# Side-chain swaps in a minibinder against a phosphoglycerate mutase family protein

The target is a phosphoglycerate mutase family protein from Lentilactobacillus.

Target sequence: MKLLVMRHGETTFNHQRKFYGKTDVSLDETGVKQAEIVSKKLKNESLDAIIRSNMRRTAETSKPIIADHPNADLYVDSGFDEMSFGDWEGMDANQIEAADPQNWQRWLDQPFKVAPGNGESYETFKVRVTQAMTKYYQKLSPASTTLLIAHLGTLRTLYHSWFPSEDYWQTKFEAGCYSVFDLSADGIELLALNV

Starting minibinder: SEYERILRELEEALREFRRMLKEYEDSDDRKERERLEEELREKASEIWRLYDELRRLAKDNDYEPDFSDYSFLYAVKRFRAYQWAES

Computed backbone of the complex, before any changes:
């Protein structure tokens, strides 16, 4: 399977550096332009399937791409939704530190063990995301070209599950870009990053 | 000593990191933020390497690190938090 991955376009919460996952924020003006940029890059790509998370920001990002690929099968799956930040959603780092200083420090010290804002633990998030990806790897043809539209946390978690020896913090998926992987029985290969 | 040299390097890297982090947090320009984010990511990797080396040297020489000094790593951990907020 050739897997193309991309994150959604910018939202106002991204621009304001607010934490969120379940909060269903729409794209801002920059985010709409980013979606259009990727749509143009993908216009001549042959896509057999388009998978997105069940969030408004991924739906809006996918819209111009779906219009250019009317024969692609569309899958909407909440297994690719971003990690919940619970009580911290809609707050920036200063607001969280002021409101919840002890749990802010605990989470900063152990982000993979402490659930942010009584939200979703990273372990639960990782299992959910990796199970969703395995489902589509098994469902879709090995010869298929598939686009996944999701979130930075979702994509970084998949990447690290495929390349566990790499530093989790070094890989970033940029809005307005897509990345390409070859998923096969022989292994997983990164073919292009942020193109 | 080697420990004191690494500590000085770590302290200088942290001063530089805090300066760049403030610039990053104060910026409203997306391209400037992207450039600063890349530079901060590289500097953070350097800081973690120096910190790990310092911890190894402290353990090997039976030094007990001052846990109050770990408060200066707050800026690096705060920057990591922004990488989660970029969802």
């Amino acid at each position: 399977m050739k897997l193309l991955v991309m994150r959604h376009g910018e939202t106002t919460f991204n621009h304001q550096r607010k934490f969120y996952g379940k909060t269903d924020v729409s794209l801002d003006e920059t985010g709409v332009k980013q979606a259009e940029i990727v749509s143009k890059k993908l216009k001549n790509e042959s896509l057999d399937a388009i998978i997105r998370s069940n969030m408004r920001r991924t739906a809006e990002t996918s819209k111009p791409i779906i219009a250019d690929h009317p024969n692609a099968d569309l899958y909407v799956d909440s297994g690719f939704d971003e990690m919940s930040f619970g009580d911290w959603e809609g707050m920036d780092a200063n607001q969280i530190e002021a409101a919840d200083p002890q749990n802010w420090q605990r989470w900063l010290d152990q982000p993979f063990k402490v659930a942010p804002g009584n939200g979703e633990s990273y372990e639960t998030f990782k299992v959910r995301v990796t199970q969703a990806m395995t489902k589509y790897y098994q469902k879709l043809s090995p010869a298929s070209t598939t686009l996944l539209i999701a979130h930075l946390g979702t994509l970084r978690t998949l990447y690290h599950s495929w390349f566990p020896s790499e530093d989790y913090w070094q890989t970033k998926f940029e809005a307005g870009c897509y990345s390409v992987f070859d998923l096969s029985a022989d292994g997983i290969e990164l073919l292009a990053l942020n193109v | 000593s080697e420990y004191e040299r690494i500590l000085r390097e770590l302290e200088e890297a942290l001063r530089e990191f805090r300066r760049m982090l403030k610039e990053y947090e104060d910026s409203d320009d997306r391209k400037e933020r992207e450039r600063l984010e890349e530079e901060l990511r590289e500097k953070a990797s350097e800081i973690w390497r120096l910190y790990d080396e310092l911890r190894r040297l402290a353990k090997d020489n039976d030094y007990e690190p001052d846990f109050s000094d770990y408060s200066f790593l707050y800026a690096v951990k705060r920057f990591r938090a922004y990488q989660w907020a970029e969802s």

Every structure and every effect on binding described here is computed, not measured.

## Step 1: R30E, E37A and R80S

In the binder's helix 2, R30 lies against target E10, H15 and T30 and forms salt bridges to target E10 and D28, while E37 pairs with target K172. In helix 3, R80 rests on target W169. What do R30E, E37A and R80S do together?

The variant ranks lower, so the starting design stays as the parent sequence. E30 puts a negative charge beside target E10, A37 loses the salt bridge, and S80 hardly reaches W169. Repulsion and lost contact may both contribute.

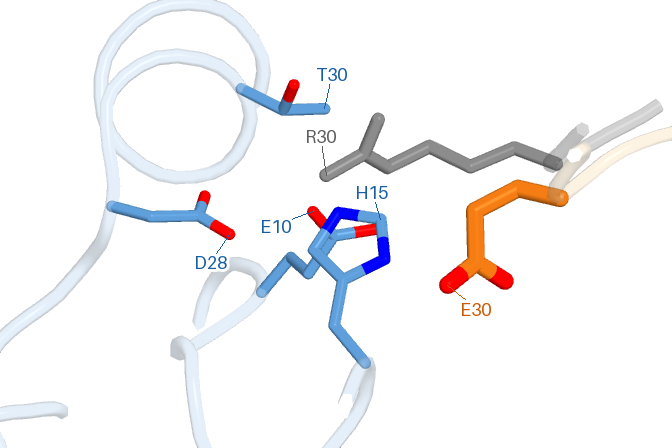
R30E near target E10, H15, D28 and T30, with the old side chain gray, the new one orange and target residues blue. Throughout, dashed lines are the polar contacts of just the one model drawn; the description keeps to bonds found in a majority of the models.

## Step 2: R30K, R80M and Y82D

R30K keeps a positive charge near target E10 and D28, R80M replaces the arginine on target W169, and Y82D replaces a helix 3 ring lying against target R17. How does this combination fare?

Predicted binding is far weaker. The binder cannot be placed reliably on the target, so there are no new contacts to explain the drop or single out a swap.

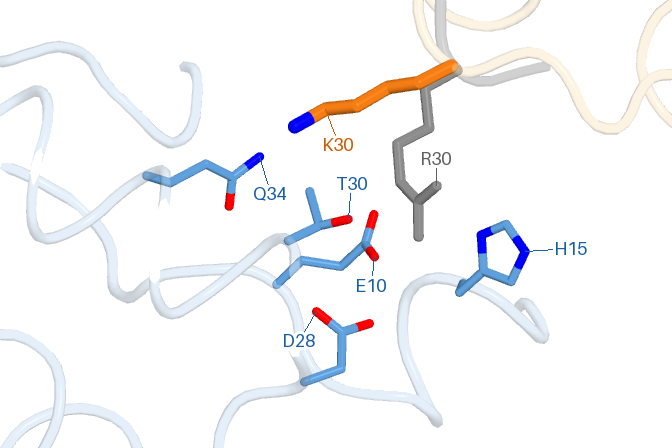
R30K, laid onto the parent's pose, with target E10, H15, D28, T30 and Q34.

## Step 3: Y24W, R30Q and E86D

Binder Y24, in helix 1, contacts target R17, R30 pairs with the target's two acids, and E86, in the tail, forms salt bridges to target R7 and K172. What follows from Y24W, R30Q and E86D?

This design ranks lower. W24 keeps the tyrosine's contacts, but Q30 has no stable partner and D86 only grazes target N14 and L152. Aspartate may be too short to bridge as glutamate does, though the losses at position 30 could also matter.

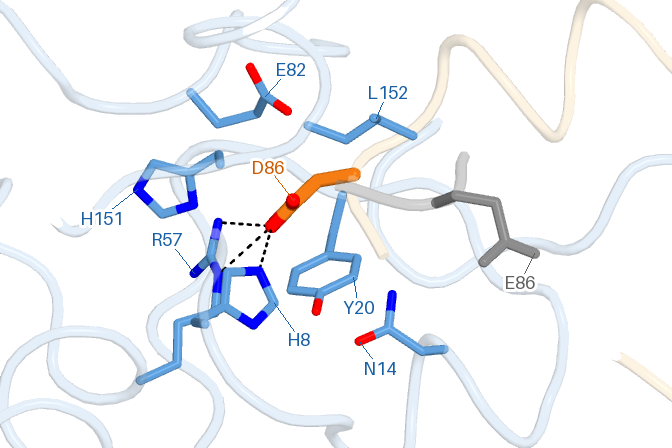
E86D among target H8, N14, Y20, R57, E82, H151 and L152.

## Step 4: A85G

At the end of helix 3, binder A85 sits against target F19. What happens when A85G removes its methyl group?

The rank is about the same, and the swap is not kept. G85 makes a backbone-to-backbone hydrogen bond with target Y20, and binder S87 gains bonds to target R7 and R57. Contacts lost elsewhere may offset these gains.

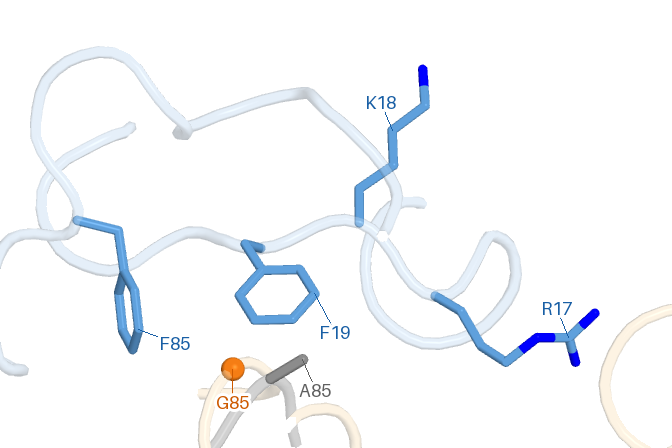
A85G beside target R17, K18, F19 and F85.

## Step 5: D28S

The binder's own D28, in the loop after helix 1, hydrogen-bonds to target H15. Does D28S make a difference?

Predicted binding is essentially unchanged. Serine only brushes H15, which suggests that the original bond contributes little.

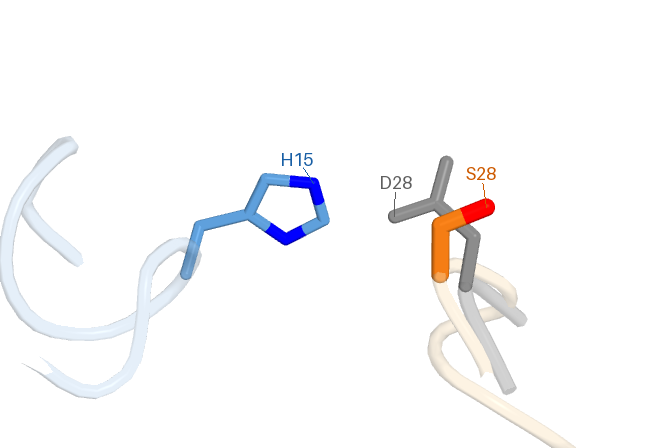
Binder D28S next to target H15.

## Step 6: S45H

Binder S45, in helix 2, is just within reach of target D167 and Q170. What does the larger side chain of S45H do here?

The design ranks level with the parent sequence. Histidine settles against Q170, but this added contact apparently brings no net benefit.

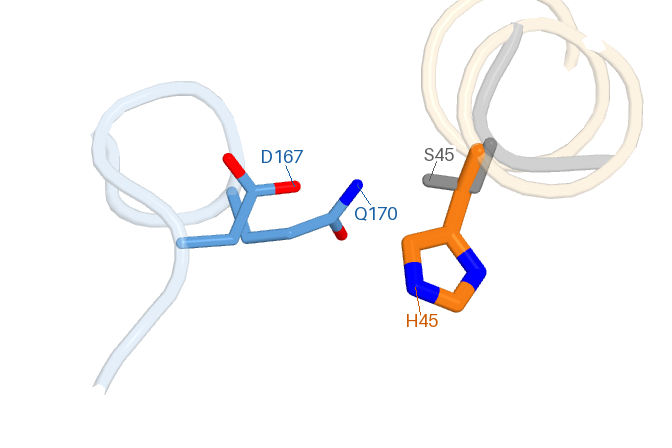
S45H with target D167 and Q170.

## Step 7: R33I, Y74V and A85R

Binder R33, in helix 2, hydrogen-bonds to target H15 and lies against target R17. Y74, in helix 3, bonds to target E97 and W104 and leans on L108, while binder A85 meets target F19. Where do R33I, Y74V and A85R leave the design?

It ranks lower. I33 makes only faint contact, V74 has no steady partner, and R85 lies against target R17. Valine has neither the reach nor the hydroxyl of tyrosine, a plausible cost, but the other swaps may share responsibility.

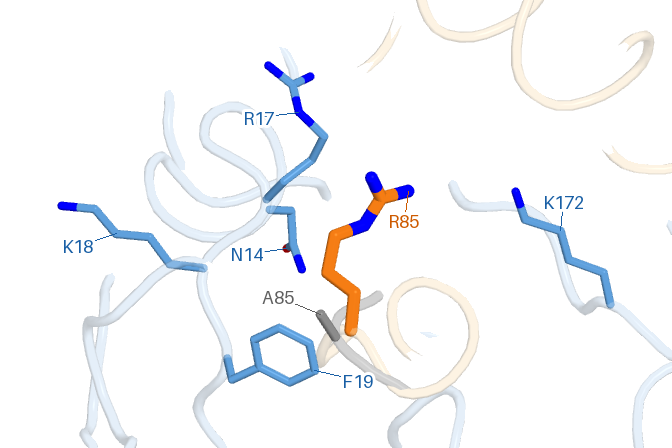
A85R amid target N14, R17, K18, F19 and K172.

## Step 8: K77Y

In helix 3, binder K77 runs along target L108 and forms a salt bridge with target D109. How does K77Y compare?

Predicted binding is weaker. Tyrosine keeps the L108 contact but cannot supply the charge, so losing the interaction with D109 is the likely cause.

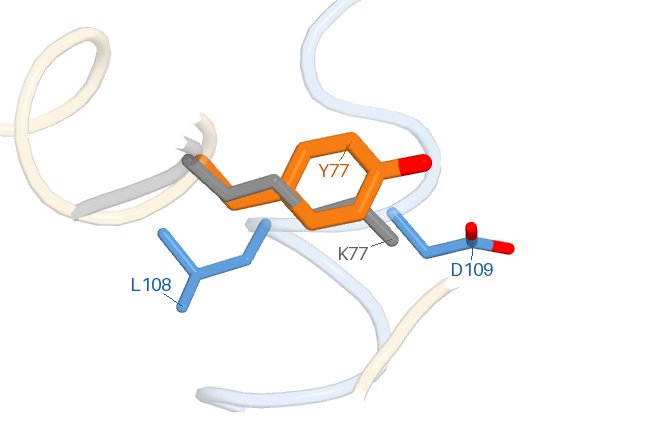
K77Y beside target L108 and D109.

## Step 9: R30P, R41Q and A81G

Binder R30 engages the patch around target H15, R41 in helix 2 skims target W169, Q170 and K172, and A81 in helix 3 nestles against target F19, W104 and W107. What comes of R30P, R41Q and A81G?

The variant ranks far lower. All three new residues make only glancing contact, and binder R33 loses its bonds to target H15. Proline may disturb the start of helix 2 as well as removing the arginine's contacts, but its effect is not isolated.

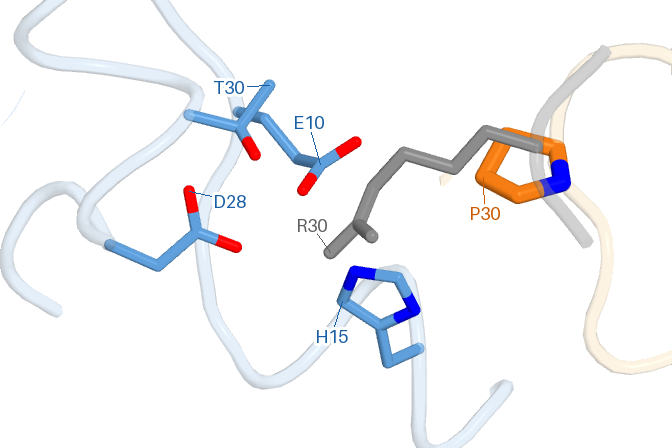
R30P facing target E10, H15, D28 and T30.

## Step 10: E25I, R41N and S87L

Binder E25, in helix 1, grazes target R17, and R41 is only loosely engaged around target W169. The terminal S87 bonds through its backbone to target H8 and Y20 and touches target E82. How do E25I, R41N and S87L affect the ranking?

It hardly moves. I25 stays peripheral, N41 bonds to the backbone of target W169, and L87 fits against target E82, F85, L152 and G153. These gains may balance the lost tail bonds and binder R30's reduced contacts, including its salt bridge to target D28.

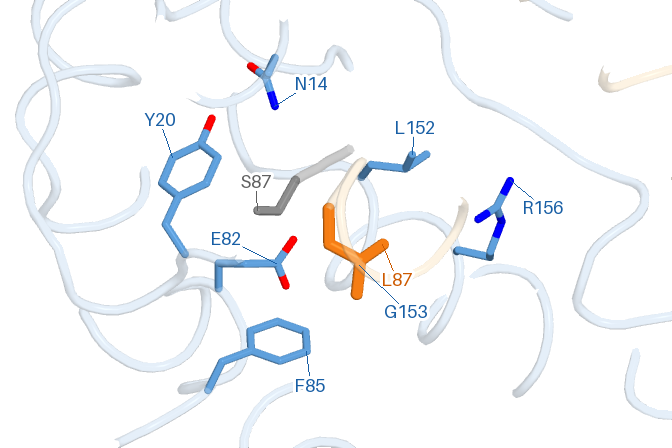
S87L among target N14, Y20, E82, F85, L152, G153 and R156.

## Step 11: R33M, S45N and A81G

Binder R33 bonds to target H15 but sits near the like charge of target R17. S45 scarcely reaches target Q170, and A81 meets target F19, W104 and W107. What is the net effect of R33M, S45N and A81G?

Predicted binding stays about the same, and the starting design remains the parent sequence. M33 rests on H15, N45 hydrogen-bonds to Q170, and G81 largely loses touch with the aromatic rings. Gains and losses may cancel, or each may be small.

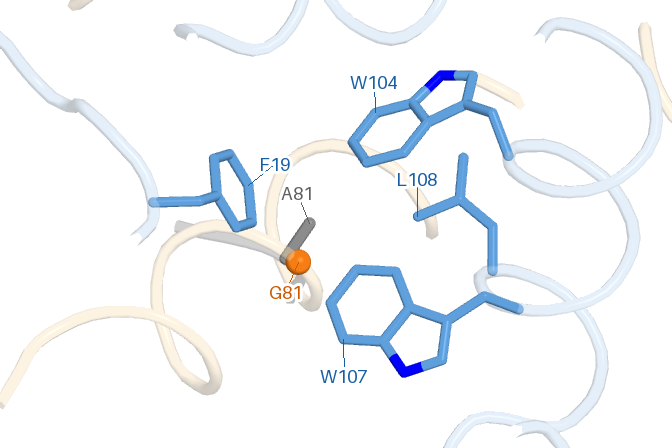
A81G with target F19, W104, W107 and L108.

## Step 12: R30M, R33A and R80A

Binder R30 contacts target E10, H15, D28 and T30, R33 contacts target H15 and R17, and R80 lies on target W169. What if R30M, R33A and R80A replace all three arginines?

The variant ranks alongside the parent sequence. M30 lies against H15, while the alanines make little contact. The salt bridges at position 30 thus appear dispensable here, perhaps because methionine preserves some packing and binder S87 gains bonds to target R7 and R57.

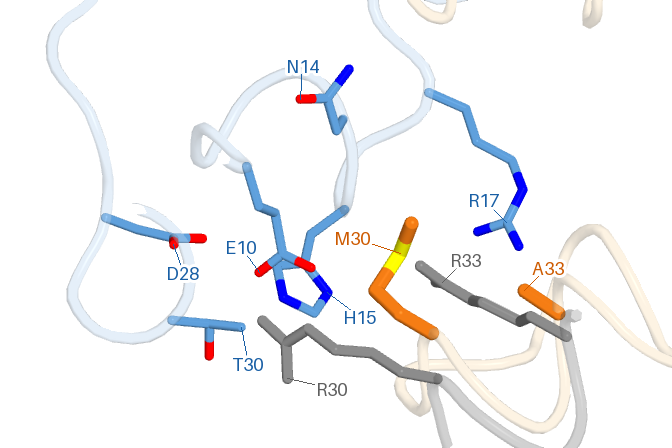
R30M and R33A near target E10, N14, H15, R17, D28 and T30.

## Step 13: D28F

D28F puts an aromatic ring in place of the binder's loop aspartate, which bonds to target H15. How does the prediction respond?

There is no appreciable change in rank. F28 only skims H15, and binder R33 also loses a bond to it. With serine and phenylalanine both tolerated, this side chain seems to matter little.

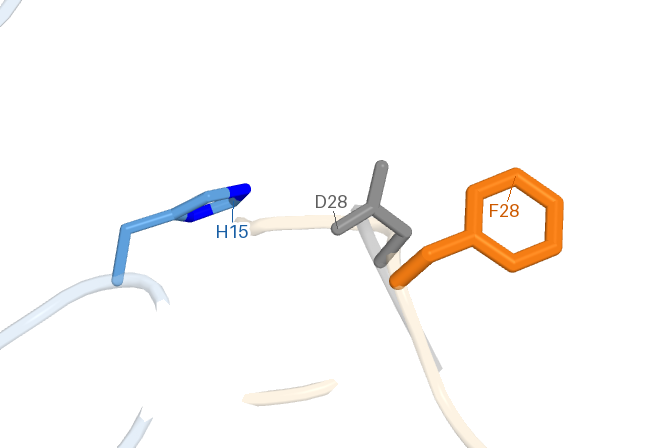
Binder D28F next to target H15.

## Step 14: R33M, S45N and A85G

Binder R33 sits against target H15 and R17, S45 near target D167 and Q170, and A85 on target F19. What do R33M, S45N and A85G give in combination?

The design ranks higher and becomes the parent sequence, carrying all three swaps forward. M33 lies on H15 without placing a positive charge by R17, N45 bonds to Q170, and G85 makes only light contact. Binder S27, D28 and S87 gain backbone hydrogen bonds.

Less repulsion and a more flexible tail may work together. A85G is neutral alone, as are the other two alongside A81G, so the credit belongs to the combination.

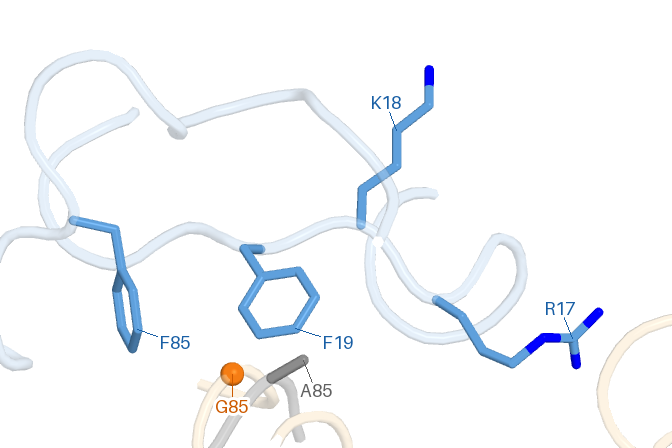
A85G with target R17, K18, F19 and F85.

## Step 15: W84M

Binder W84, in helix 3, occupies a hydrophobic pocket lined by target M83, F85, W107, P111, F112, Y122 and W169. How does W84M fare there?

Predicted binding is stronger, and the swap joins the parent sequence. Methionine keeps these contacts except for target F85, while binder E37 and R41 gain contact with target K172 and Q170, respectively. A slimmer, flexible side chain may satisfy the pocket while letting helix 2 settle more favorably.

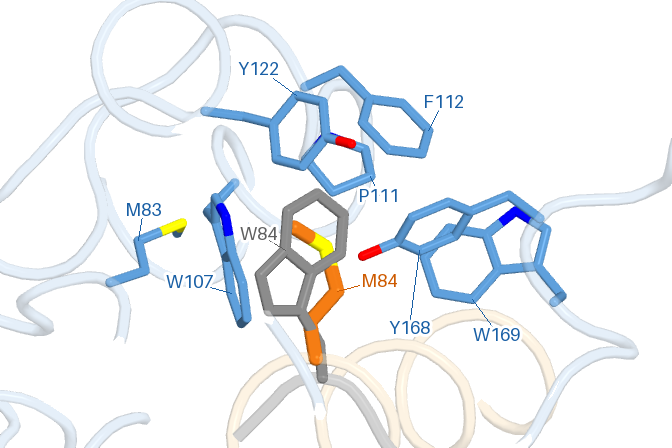
W84M among target M83, W107, P111, F112, Y122, Y168 and W169.

## Step 16: Y24W, R41Q and K77Q

Binder Y24 contacts target R17, R41 now engages target Q170 near the like charge of K172, and K77 meets target L108 and D109. What happens with Y24W, R41Q and K77Q?

The rank holds about steady, and the parent sequence stays. W24 preserves the R17 contacts, Q41 loosens, and Q77 hydrogen-bonds to target Q105 and D109 while still touching L108. Set beside K77Y, this suggests that hydrogen bonds can stand in for the salt bridge.

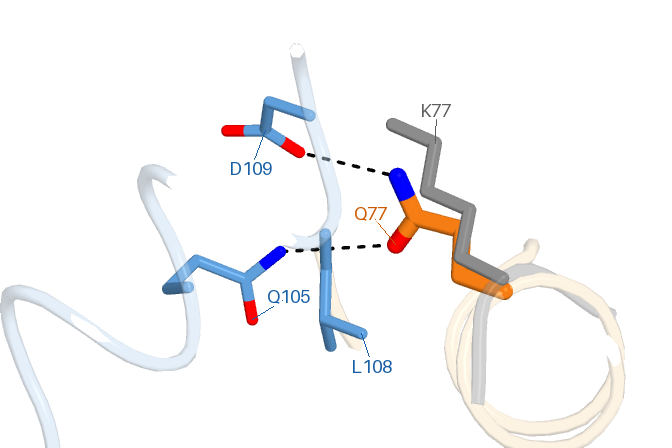
K77Q beside target Q105, L108 and D109.

## Step 17: E25Q, Y74F and R78K

Binder E25 now bonds through its backbone to target R17. Y74 hydrogen-bonds to target E97 and W104, and R78 bonds to target N94 and forms a salt bridge with E97. Where do E25Q, Y74F and R78K place the design?

It ranks lower, and the swaps are dropped. Q25 keeps its backbone bond. F74 touches target E97 and L108 without hydrogen bonding, and K78 contacts target A93 and N94 but loses the salt bridge. Depriving E97 of both polar partners probably matters, though neither swap is tested alone.

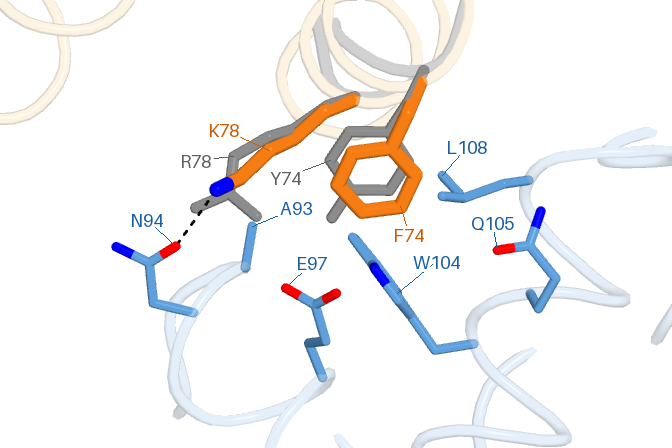
R78K and Y74F near target A93, N94, E97, W104, Q105 and L108.

## The final design: R33M, S45N, W84M and A85G

The best design comes from step 15. It ranks higher than the start and has a confidently predicted interface.

Final sequence: SEYERILRELEEALREFRRMLKEYEDSDDRKEMERLEEELREKANEIWRLYDELRRLAKDNDYEPDFSDYSFLYAVKRFRAYQMGES

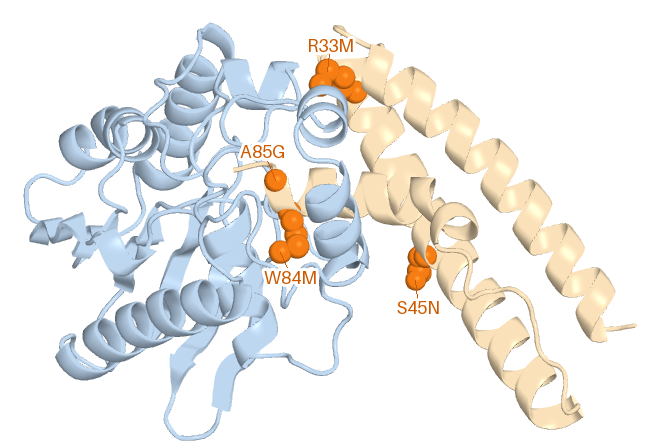
The whole final complex, with the target pale blue, the binder pale orange and side chains that differ from the start as orange spheres.

The predictions favor an interface built around the binder's helix 3 and tail. Position 84 fills the hydrophobic pocket around target W107, F112 and W169, where methionine is preferred to tryptophan. Nearby, they favor keeping binder Y74 and R78 as partners for target E97, lysine or glutamine at 77 for target D109, and glutamate at 86 to reach target R7 and K172.

On helix 2, they favor a long side chain at 30 that lies against target H15, such as arginine or methionine. Methionine at 33 and asparagine at 45 are favored together with glycine at 85, while binder position 28 is permissive.

The clearest swap to avoid is K77Y. Evidence from combined swaps also counts against glutamate, glutamine or proline at 30, a shorter acid at 86, removal of the hydroxyl at 74, and the trio of R30K, R80M and Y82D.